# Side-chain substitutions in a minibinder against a bacterial cyclic nucleotide-binding domain-containing protein

Target sequence: MKEEERLYKKFGQSFPAGTILFEEGQSCTGMYIIRKGRVRLAKKTGKGECTIETLGEGDFFGEMACLMGQPRSINAVVEEESQILVVEPEVLDRLFRGNSGMGLKVLGNLASRLKKAYEIIARLMEEAEQSVKKESSPR

Starting binder sequence: MNFDFDFTFSAKEMEQFLRFAEGDEDGDDFLDEEVLLEKIEDIYELLQQYREVFEALEDYIAKNIKDESIIAFVEEAFEYRENAIKLANKLLQ

Predicted complex (target, then binder):
Amino acid sequence: MKEEERLYKKFGQSFPAGTILFEEGQSCTGMYIIRKGRVRLAKKTGKGECTIETLGEGDFFGEMACLMGQPRSINAVVEEESQILVVEPEVLDRLFRGNSGMGLKVLGNLASRLKKAYEIIARLMEEAEQSVKKESSPR
Amino acid sequence: MNFDFDFTFSAKEMEQFLRFAEGDEDGDDFLDEEVLLEKIEDIYELLQQYREVFEALEDYIAKNIKDESIIAFVEEAFEYRENAIKLANKLLQ
């Protein structure tokens, strides 16, 4: 209980709205767990950015670049003043070696995000089809 | 088929995670290893059953759709699936 406060002081950081935690193409600098606030995951497009997901309390992100040794695939932007736990790459590697439950949580999160992305793709494609039909109507 | 896992960190889980990160405790208290492996296998099988369908769909959309938002979601979906397969392989050894 009091240990909770100590841990959050050690690992937690406050980030103001508008902070860019990382950008596409950067190397892993750690994994993030949101204690309070909101973070937007977005990809660059020709016209700006496309928001892929907005994350809140209890959500985590940024683990895949570290776990897979790959560049960041997405931008992470703080949407409102947030308290976020920052787990450095060395600590994250040790954790995943010793905790199968963490592996499952990450795997489940990936599967959930994949399912959500496909549902959104299907919806956007349906909306685009309907817009074409409306534009081709007389008047 | 059944994705009813809690994918967020509770306050208790965050605390346990951070203690394990400091090296204070072994962090597997909440694990039933047999159940864990079964759920990993379920996710792995789902991803493998749809692998060719997902790849063909993503390739078709990327080549034939110019909506930048759709393309961005397709790119992320591809990354999620690729990484989920790799992670599942690591967890199943």
């Amino acid at each position: 209980m009091k240990e909770e406060e100590r841990l959050y002081k050690k690992f937690g950081q406050s980030f103001p709205a508008g902070t860019i935690l990382f950008e596409e193409g950067q190397s892993c600098t750690g994994m993030y767990i949101i204690r309070k606030g909101r973070v937007r995951l977005a990809k660059k497009t020709g016209k700006g950015e496309c928001t892929i997901e907005t994350l809140g309390e209890g959500d985590f992100f940024g683990e895949m670049a570290c776990l897979m040794g790959q560049p960041r695939s997405i931008n992470a932007v703080v949407e409102e003043e947030s308290q976020i736990l920052v787990v450095e790459p060395e600590v994250l590697d040790r954790l995943f070696r010793g905790n199968s439950g963490m592996g499952l949580k990450v795997l489940g999160n990936l599967a959930s995000r994949l399912k959500k992305a496909y549902e959104i793709i299907a919806r956007l494609m349906e909306e685009a089809e309907q817009s074409v039909k409306k534009e081709s109507s007389p008047r | 088929m059944n994705f009813d896992f809690d994918f967020t960190f509770s306050a208790k889980e965050m605390e346990q995670f951070l203690r394990f990160a400091e090296g204070d405790e072994d962090g597997d208290d909440f694990l039933d290893e047999e159940v864990l492996l079964e759920k990993i296998e379920d996710i792995y099988e789902l991803l493998q059953q749809y692998r060719e369908v997902f790849e063909a769909l993503e390739d078709y959309i990327a080549k034939n759709i110019k909506d930048e938002s759709i393309i961005a979601f397709v790119e992320e979906a591809f990354e999620y699936r690729e990484n989920a397969i790799k992670l599942a392989n690591k967890l199943l050894q």

The starting design was a 93-residue minibinder with three helices. Its N-terminal loop and first helix covered target I33, F60, L85 and L95 and reached toward F11. Its second and third helices lay along the target helix bearing L104, L107, L114 and Y118, and the third also met target K43 and I52.

All structures and binding effects described here were computed, not measured. Each variant was built on the baseline, the best design up to that point, and compared with it. Substitutions always refer to the binder.

## F20H and E22D

F20H with E22D scored below the baseline. In helix 1, F20 had rested on target L95 and G98, whereas the more polar histidine found no steady partner. D22 kept the salt bridges to target R6 and K10 but no longer reached F11. Either loss of nonpolar contact could explain the decline.

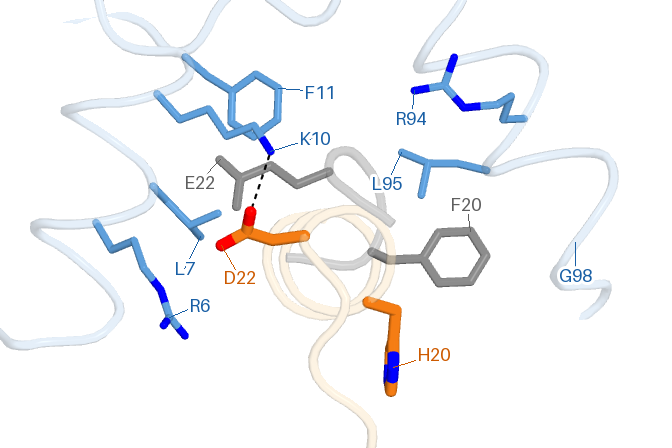
E22D and F20H near target R6, K10, F11, L95 and G98, with old side chains in gray, new ones in orange and target residues in blue. Dashes in these pictures mark polar contacts in a single prediction; the text follows the consensus of the predictions, so the two can differ.

## A72Q, F73M and Y80K

With A72Q, F73M and Y80K in helix 3, the modelled interaction got weaker. Q72 lost alanine's fit against target K43 and C50. M73 retained only target I121 and L124 from the broad patch that phenylalanine had covered. K80 merely grazed the target, where tyrosine had packed on R113 and L114, and may have been repelled by the arginine.

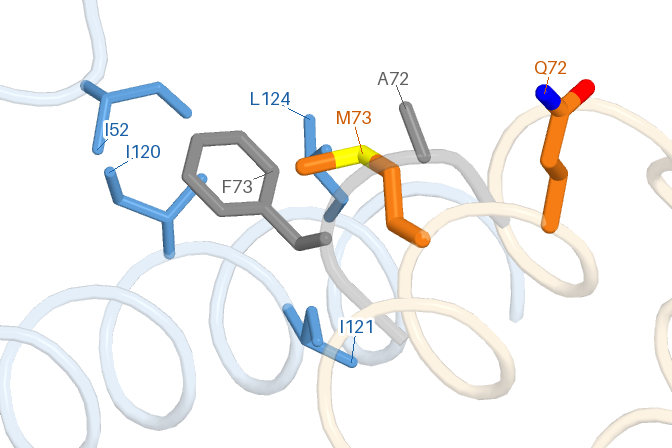
F73M and A72Q near target I52, I120, I121 and L124, with the old binder laid onto the new pose.

## G27E, E75Q and L87Y

The variant carrying G27E, E75Q and L87Y scored far below the baseline. It could not be placed confidently on the target, so its contacts are unknown. Previously, loop residue G27 had no steady partner, E75 formed a salt bridge with target K43, and L87 nestled against target M68, V106 and L107. A bulky, polar-tipped tyrosine may suit that greasy site poorly, though the other substitutions could have contributed.

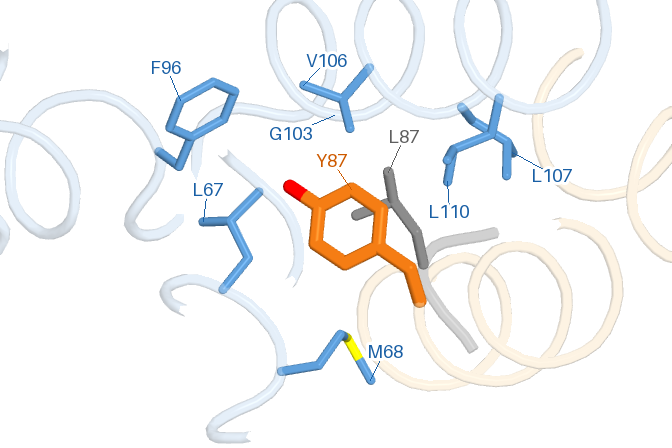
L87Y near target M68, F96, V106 and L107.

## L18F, E22R and R81Q

Combining L18F, E22R and R81Q weakened the modelled interaction. F18 stayed on target L7 and F11 but lost Y8 and L85. Reversing the charge at binder position 22 removed the salt bridges to target R6 and K10, a likely cost, and left arginine touching only L7. Q81 packed on target L114 as its predecessor had.

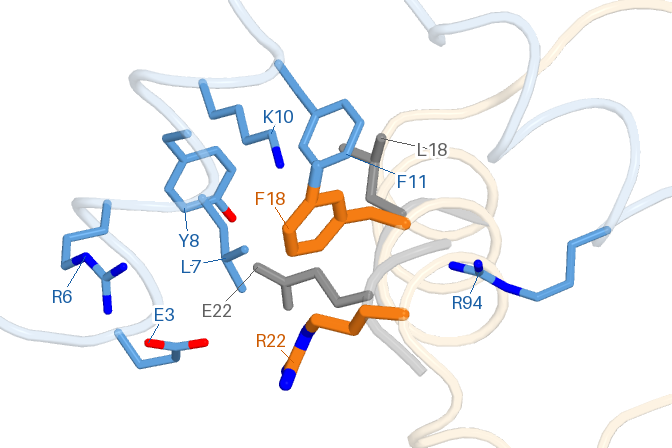
E22R and L18F near target R6, L7, Y8, K10 and F11.

## D28K, F73H and E76M

D28K, F73H and E76M together scored above the baseline and were carried forward. Loop position 28 only brushed the target before and after. H73 covered a smaller patch than phenylalanine, keeping target I52, I120 and I121. M76 gave up a salt bridge to target K43 and a hydrogen bond to S73, but still packed on K43, I52 and I74. Placing a nonpolar chain instead of a charge against those isoleucines may have outweighed the losses.

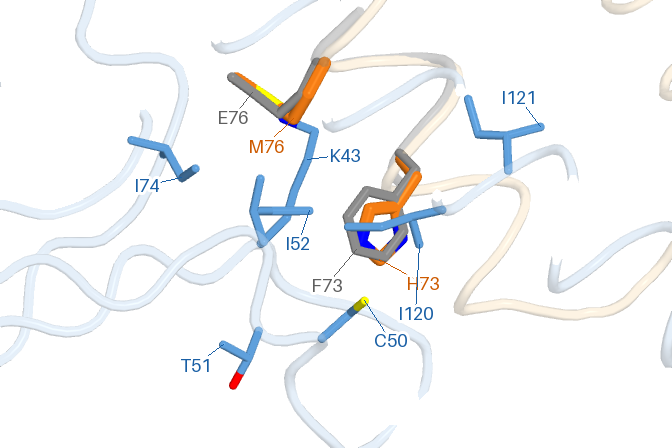
F73H and E76M near target K43, I52, I74, I120 and I121.

## T8K, E15S and L36I

The modelled interaction grew stronger with T8K, E15S and L36I, which formed the new baseline. In the N-terminal loop, K8 kept the backbone hydrogen bond to target K105 and added a salt bridge to D59 and a hydrogen bond to the E57 backbone. S15 lost contact with target L7, but also removed a negative charge near target E3 and E4. In helix 2, I36 extended its packing from target L104 to S100 and G101. Any of these could have helped.

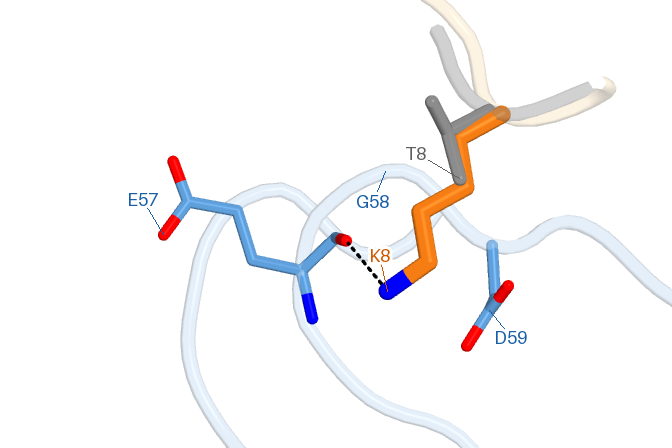
T8K near target E57, G58 and D59.

## D6N and D29P

D6N with D29P scored level with the baseline and was not kept. These loop positions only skimmed target K105 and N99, respectively, with either side chain. Their negative charges apparently mattered little here.

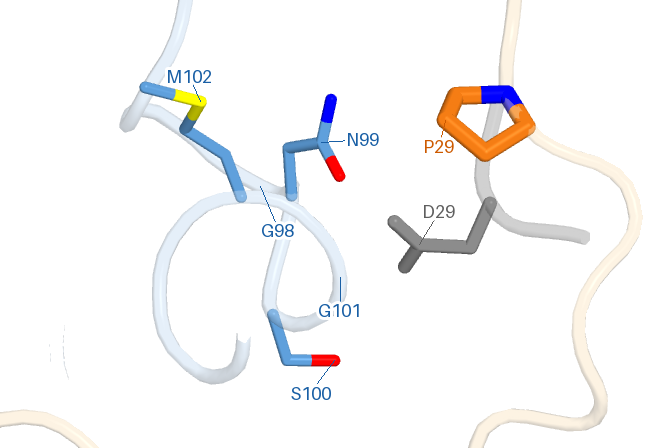
D29P near target N99, S100 and G101.

## E33W, A72G and Y80L

E33W, A72G and Y80L made the modelled interaction much weaker. In helix 2, W33 lost glutamate's hydrogen bond to target S100 and found no replacement. G72, lacking alanine's methyl group, made only glancing contact with target K43 and C50. L80 still packed on target R113 and L114. These modest contact changes do not fully explain so large a drop.

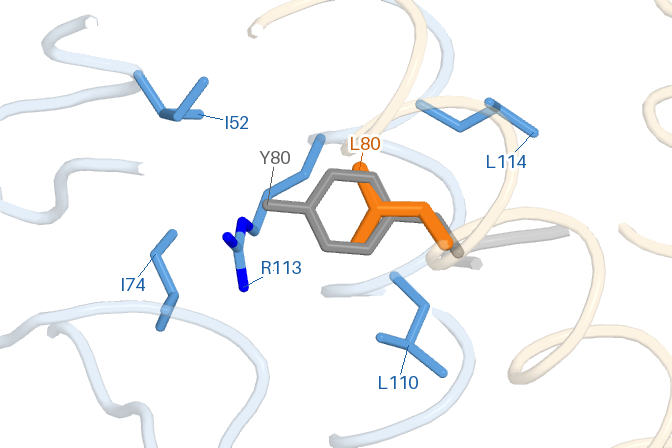
Y80L near target L110, R113 and L114.

## F17E, E68I and K90M

The combination of F17E, E68I and K90M scored below the baseline. E17 gained a salt bridge to target K105 and a hydrogen bond to N99, but abandoned I33 and L95, suggesting that polar bonds were a poor trade for an aromatic ring here. In helix 3, I68 still touched target T45 but could not hydrogen-bond to it. M90 packed on target M68, where lysine had only grazed L67.

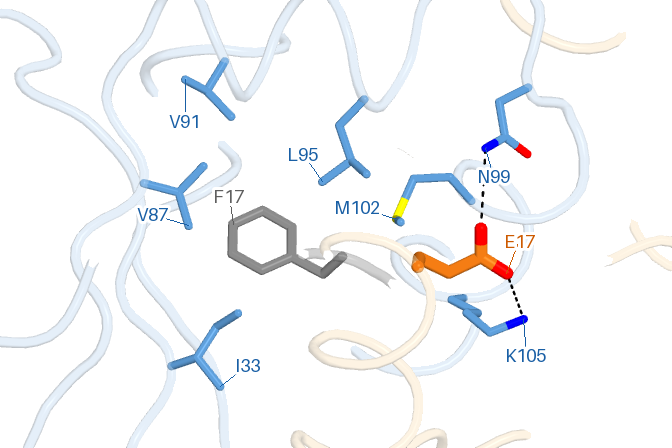
F17E near target I33, L95, N99, M102 and K105.

## F7R, D29P and E58S

The modelled interaction weakened with F7R, D29P and E58S. Loop residue F7 had lain on target G108 and N109. Arginine formed salt bridges with target E53 and D59, but left G108 and approached the like charges of R113 and K116. In helix 2, S58 lost both packing and a hydrogen bond to target Y118. P29 touched target N99 and had been tolerated earlier, making the other substitutions likelier causes.

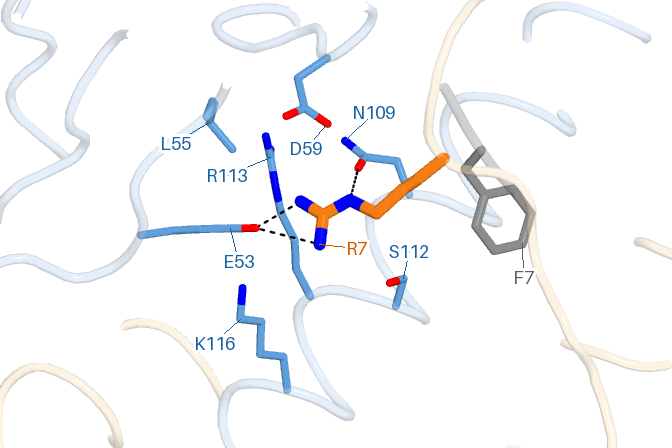
F7R near target E53, D59, N109, R113 and K116.

## K8G and E58S

K8G paired with E58S scored below the baseline. Glycine preserved the backbone hydrogen bond to target K105 but lost lysine's contacts with E57, G58 and D59. S58 again fell short of target Y118. Both variants containing E58S had declined, hinting that glutamate's reach mattered, although neither tested it alone.

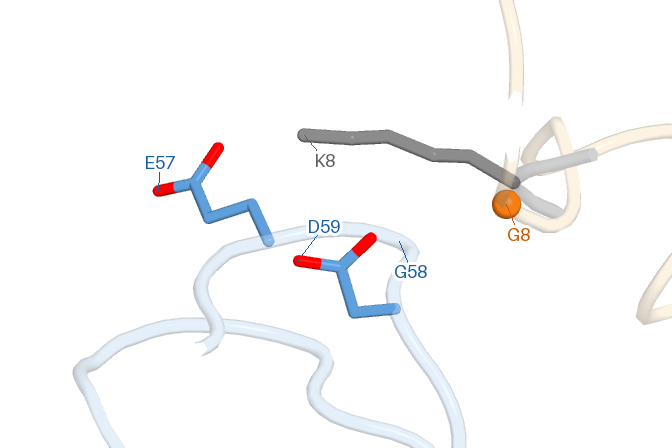
K8G near target E57, G58 and D59.

## I70M and M76L

I70M and M76L in helix 3 gave a weaker modelled interaction. M70 packed on target L124 and M125 just as isoleucine had. L76 kept target I52 and I74 but lost K43, perhaps because a branched side chain reaches less far than methionine.

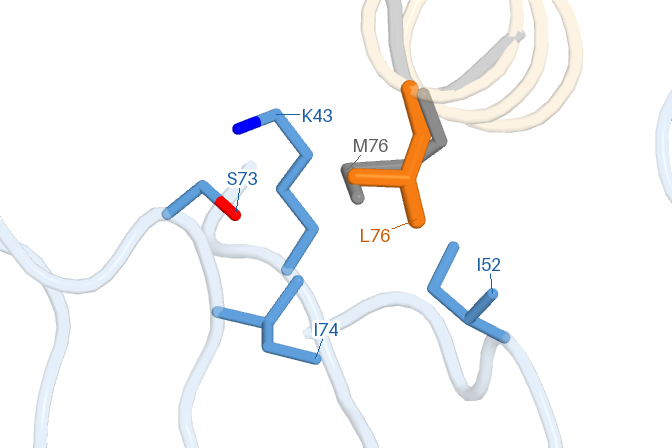
M76L near target K43, I52 and I74.

## K8T, S15E and R19L

K8T, S15E and R19L left the modelled interaction essentially unchanged, so the baseline stood. T8 had no steady contact, forfeiting the salt bridge to target D59. E15, unlike serine, packed on target L7 and L85 and paired with R35. L19 traded a salt bridge with target E3 for packing on E3 and L7. Gains and losses may have cancelled.

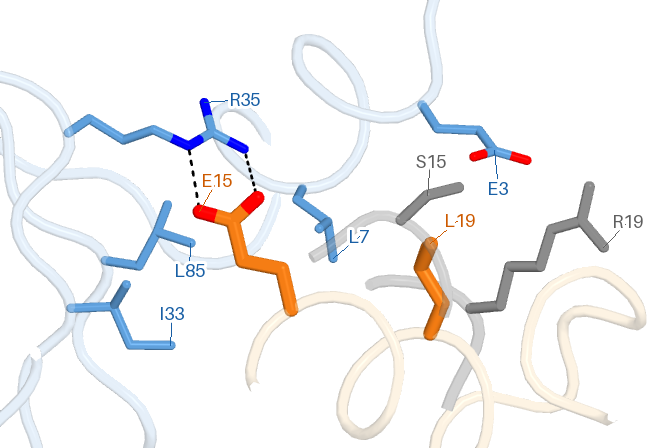
S15E and R19L near target E3, L7, R35 and L85, with the old binder laid onto the new pose.

## L18W and M76F

With L18W and M76F, the design scored far below the baseline. W18 kept target L7 and F11 but lost L85, as F18 had. F76 touched the same target residues as methionine, K43, I52 and I74, while nearby binder E75 lost its packing on K43 and binder E68 its hydrogen bond to T45. The bulky rings may have pushed their neighbours out of place.

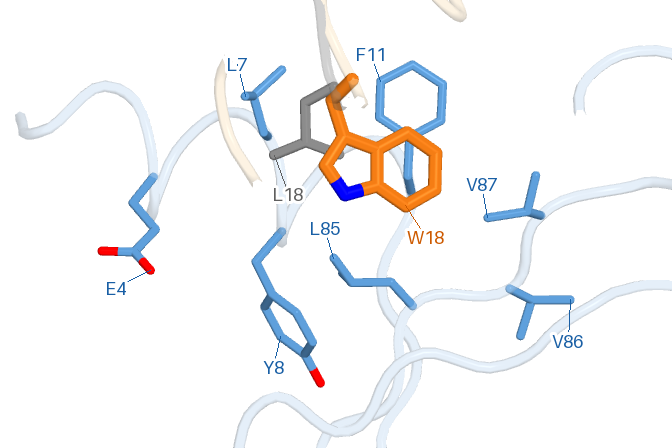
L18W near target L7, F11 and L85.

## S15D, D29G and F54K

S15D, D29G and F54K produced a weaker modelled interaction. Binder position 15 still had no steady partner, and position 29 still only brushed target N99. The clearest change was in helix 2, where K54 scarcely reached target Y118 and binder E58 also let go of it. Losing phenylalanine's packing against that ring was a plausible cause.

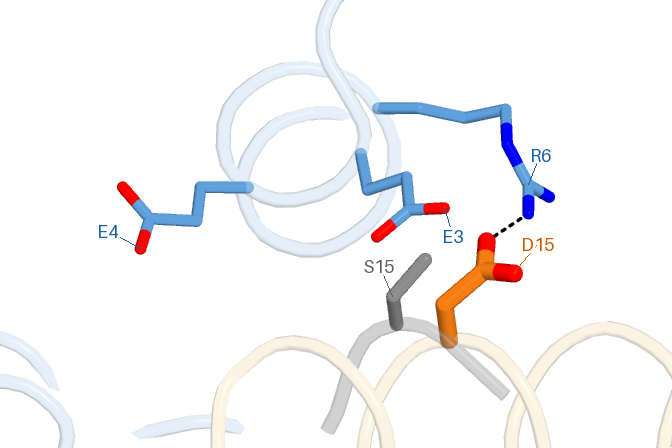
S15D near target E3, E4 and R6.

## V53E and A84G

V53E with A84G scored above the baseline and replaced it. Position 53 in helix 2 had no steady target contact in either form, and G84 in helix 3 only grazed target L107 and L110, where alanine had packed on L110. These contacts do not explain the gain. Elsewhere, binder L47 met target A111 and binder Y50 met target L114 and Y118, so the helices may have settled more favorably.

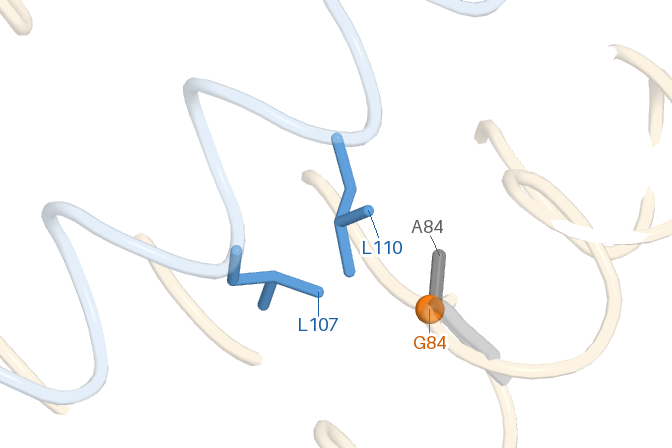
A84G near target L107 and L110.

## F7T, F17W and R19L

F7T, F17W and R19L scored on a par with the baseline and were not retained. The smaller T7 kept target N109 but lost K105 and G108, while binder F5 picked up G108, A111 and S112, possibly compensating. W17 preserved phenylalanine's contacts and added target K105. Binder position 19 shifted from target E3 to L7.

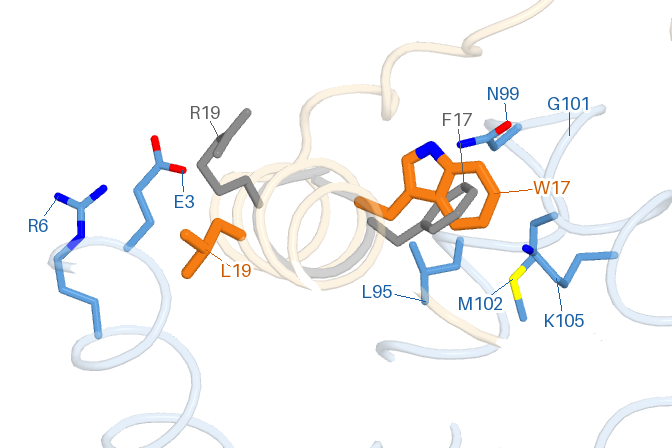
F17W and R19L near target E3, L95, N99, M102 and K105.

## D6N and F17W

The modelled interaction held steady with D6N and F17W, leaving the baseline in place. N6 skimmed target K105 as aspartate had. W17 stayed on target L95, G101 and M102 and exchanged N99 for K105. The site seemed to accept a larger ring without rewarding it.

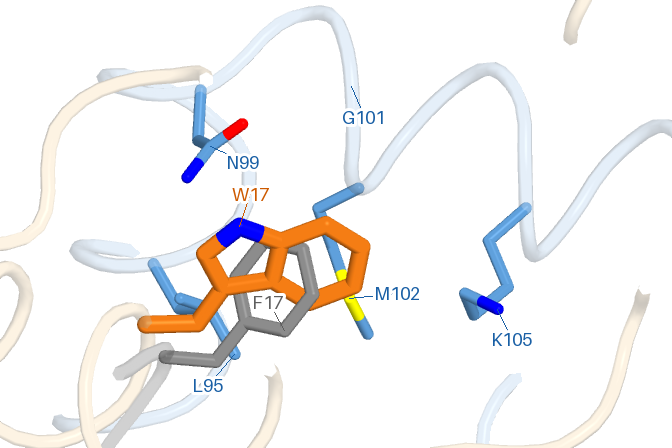
F17W near target L95, N99, G101, M102 and K105.

## D6N, F17W and S69E

D6N, F17W and S69E also scored about even with the baseline and were not adopted. N6 lost its faint contact, and W17 matched phenylalanine's partners. In helix 3, E69 packed on target C50 and L124, which serine had only brushed, but a charged side chain may gain little against such nonpolar neighbours.

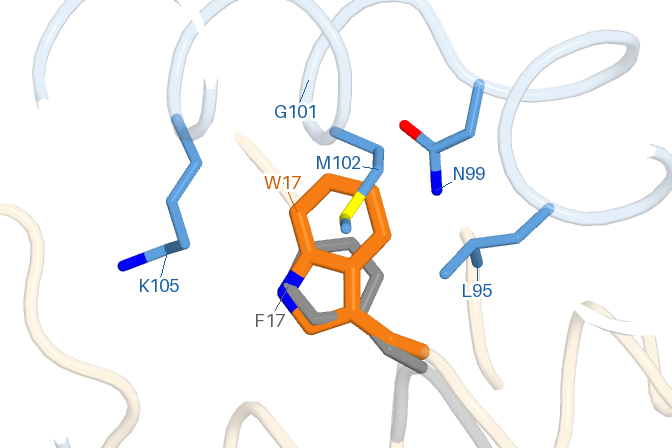
F17W near target L95, N99, G101 and M102.

## The resulting design

The best design carried T8K, E15S, D28K, L36I, V53E, F73H, E76M and A84G. It scored far above the starting binder, with a confidently predicted interface.

Final binder sequence: MNFDFDFKFSAKEMSQFLRFAEGDEDGKDFLDEEVILEKIEDIYELLQQYREEFEALEDYIAKNIKDESIIAHVEMAFEYRENGIKLANKLLQ

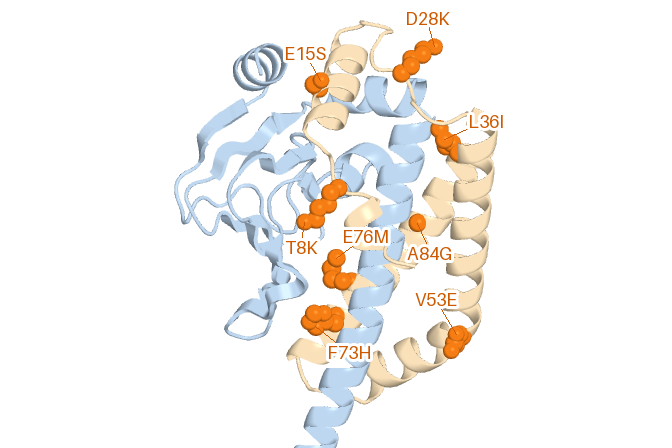
The whole final complex, with the target in pale blue, the binder in pale orange and side chains that differ from the start as orange spheres.

## What the target wants from a binder

The predictions favor broad nonpolar coverage with well-fitted side chains, though the grouped substitutions leave individual effects uncertain. In helix 1, they favor an aromatic residue at 17 and phenylalanine at 20 over target L95, with leucine at 18 against target L7 and F11. In helix 2, binder I36, I40 and I43 cover target L104 and L107, and F54 meets Y118. In helix 3, the favored set is A72 against target K43 and C50, H73 and M76 around target I52, Y80 on target R113 and L114, and L87 against target M68 and L107.

Polar contacts complete the predicted interface: binder E22 with target R6 and K10, binder E58 with target Y118, and binder E68 with target T45. Binder K8 pairs with target D59, although that bridge appeared replaceable.

The predictions argue against bulky rings at binder positions 18, 76 and 87, charges in place of the aromatics at 7, 17, 54 and 80, and shortening the glutamates at 22 and 58. They do not reward a new salt bridge gained at the expense of nonpolar packing.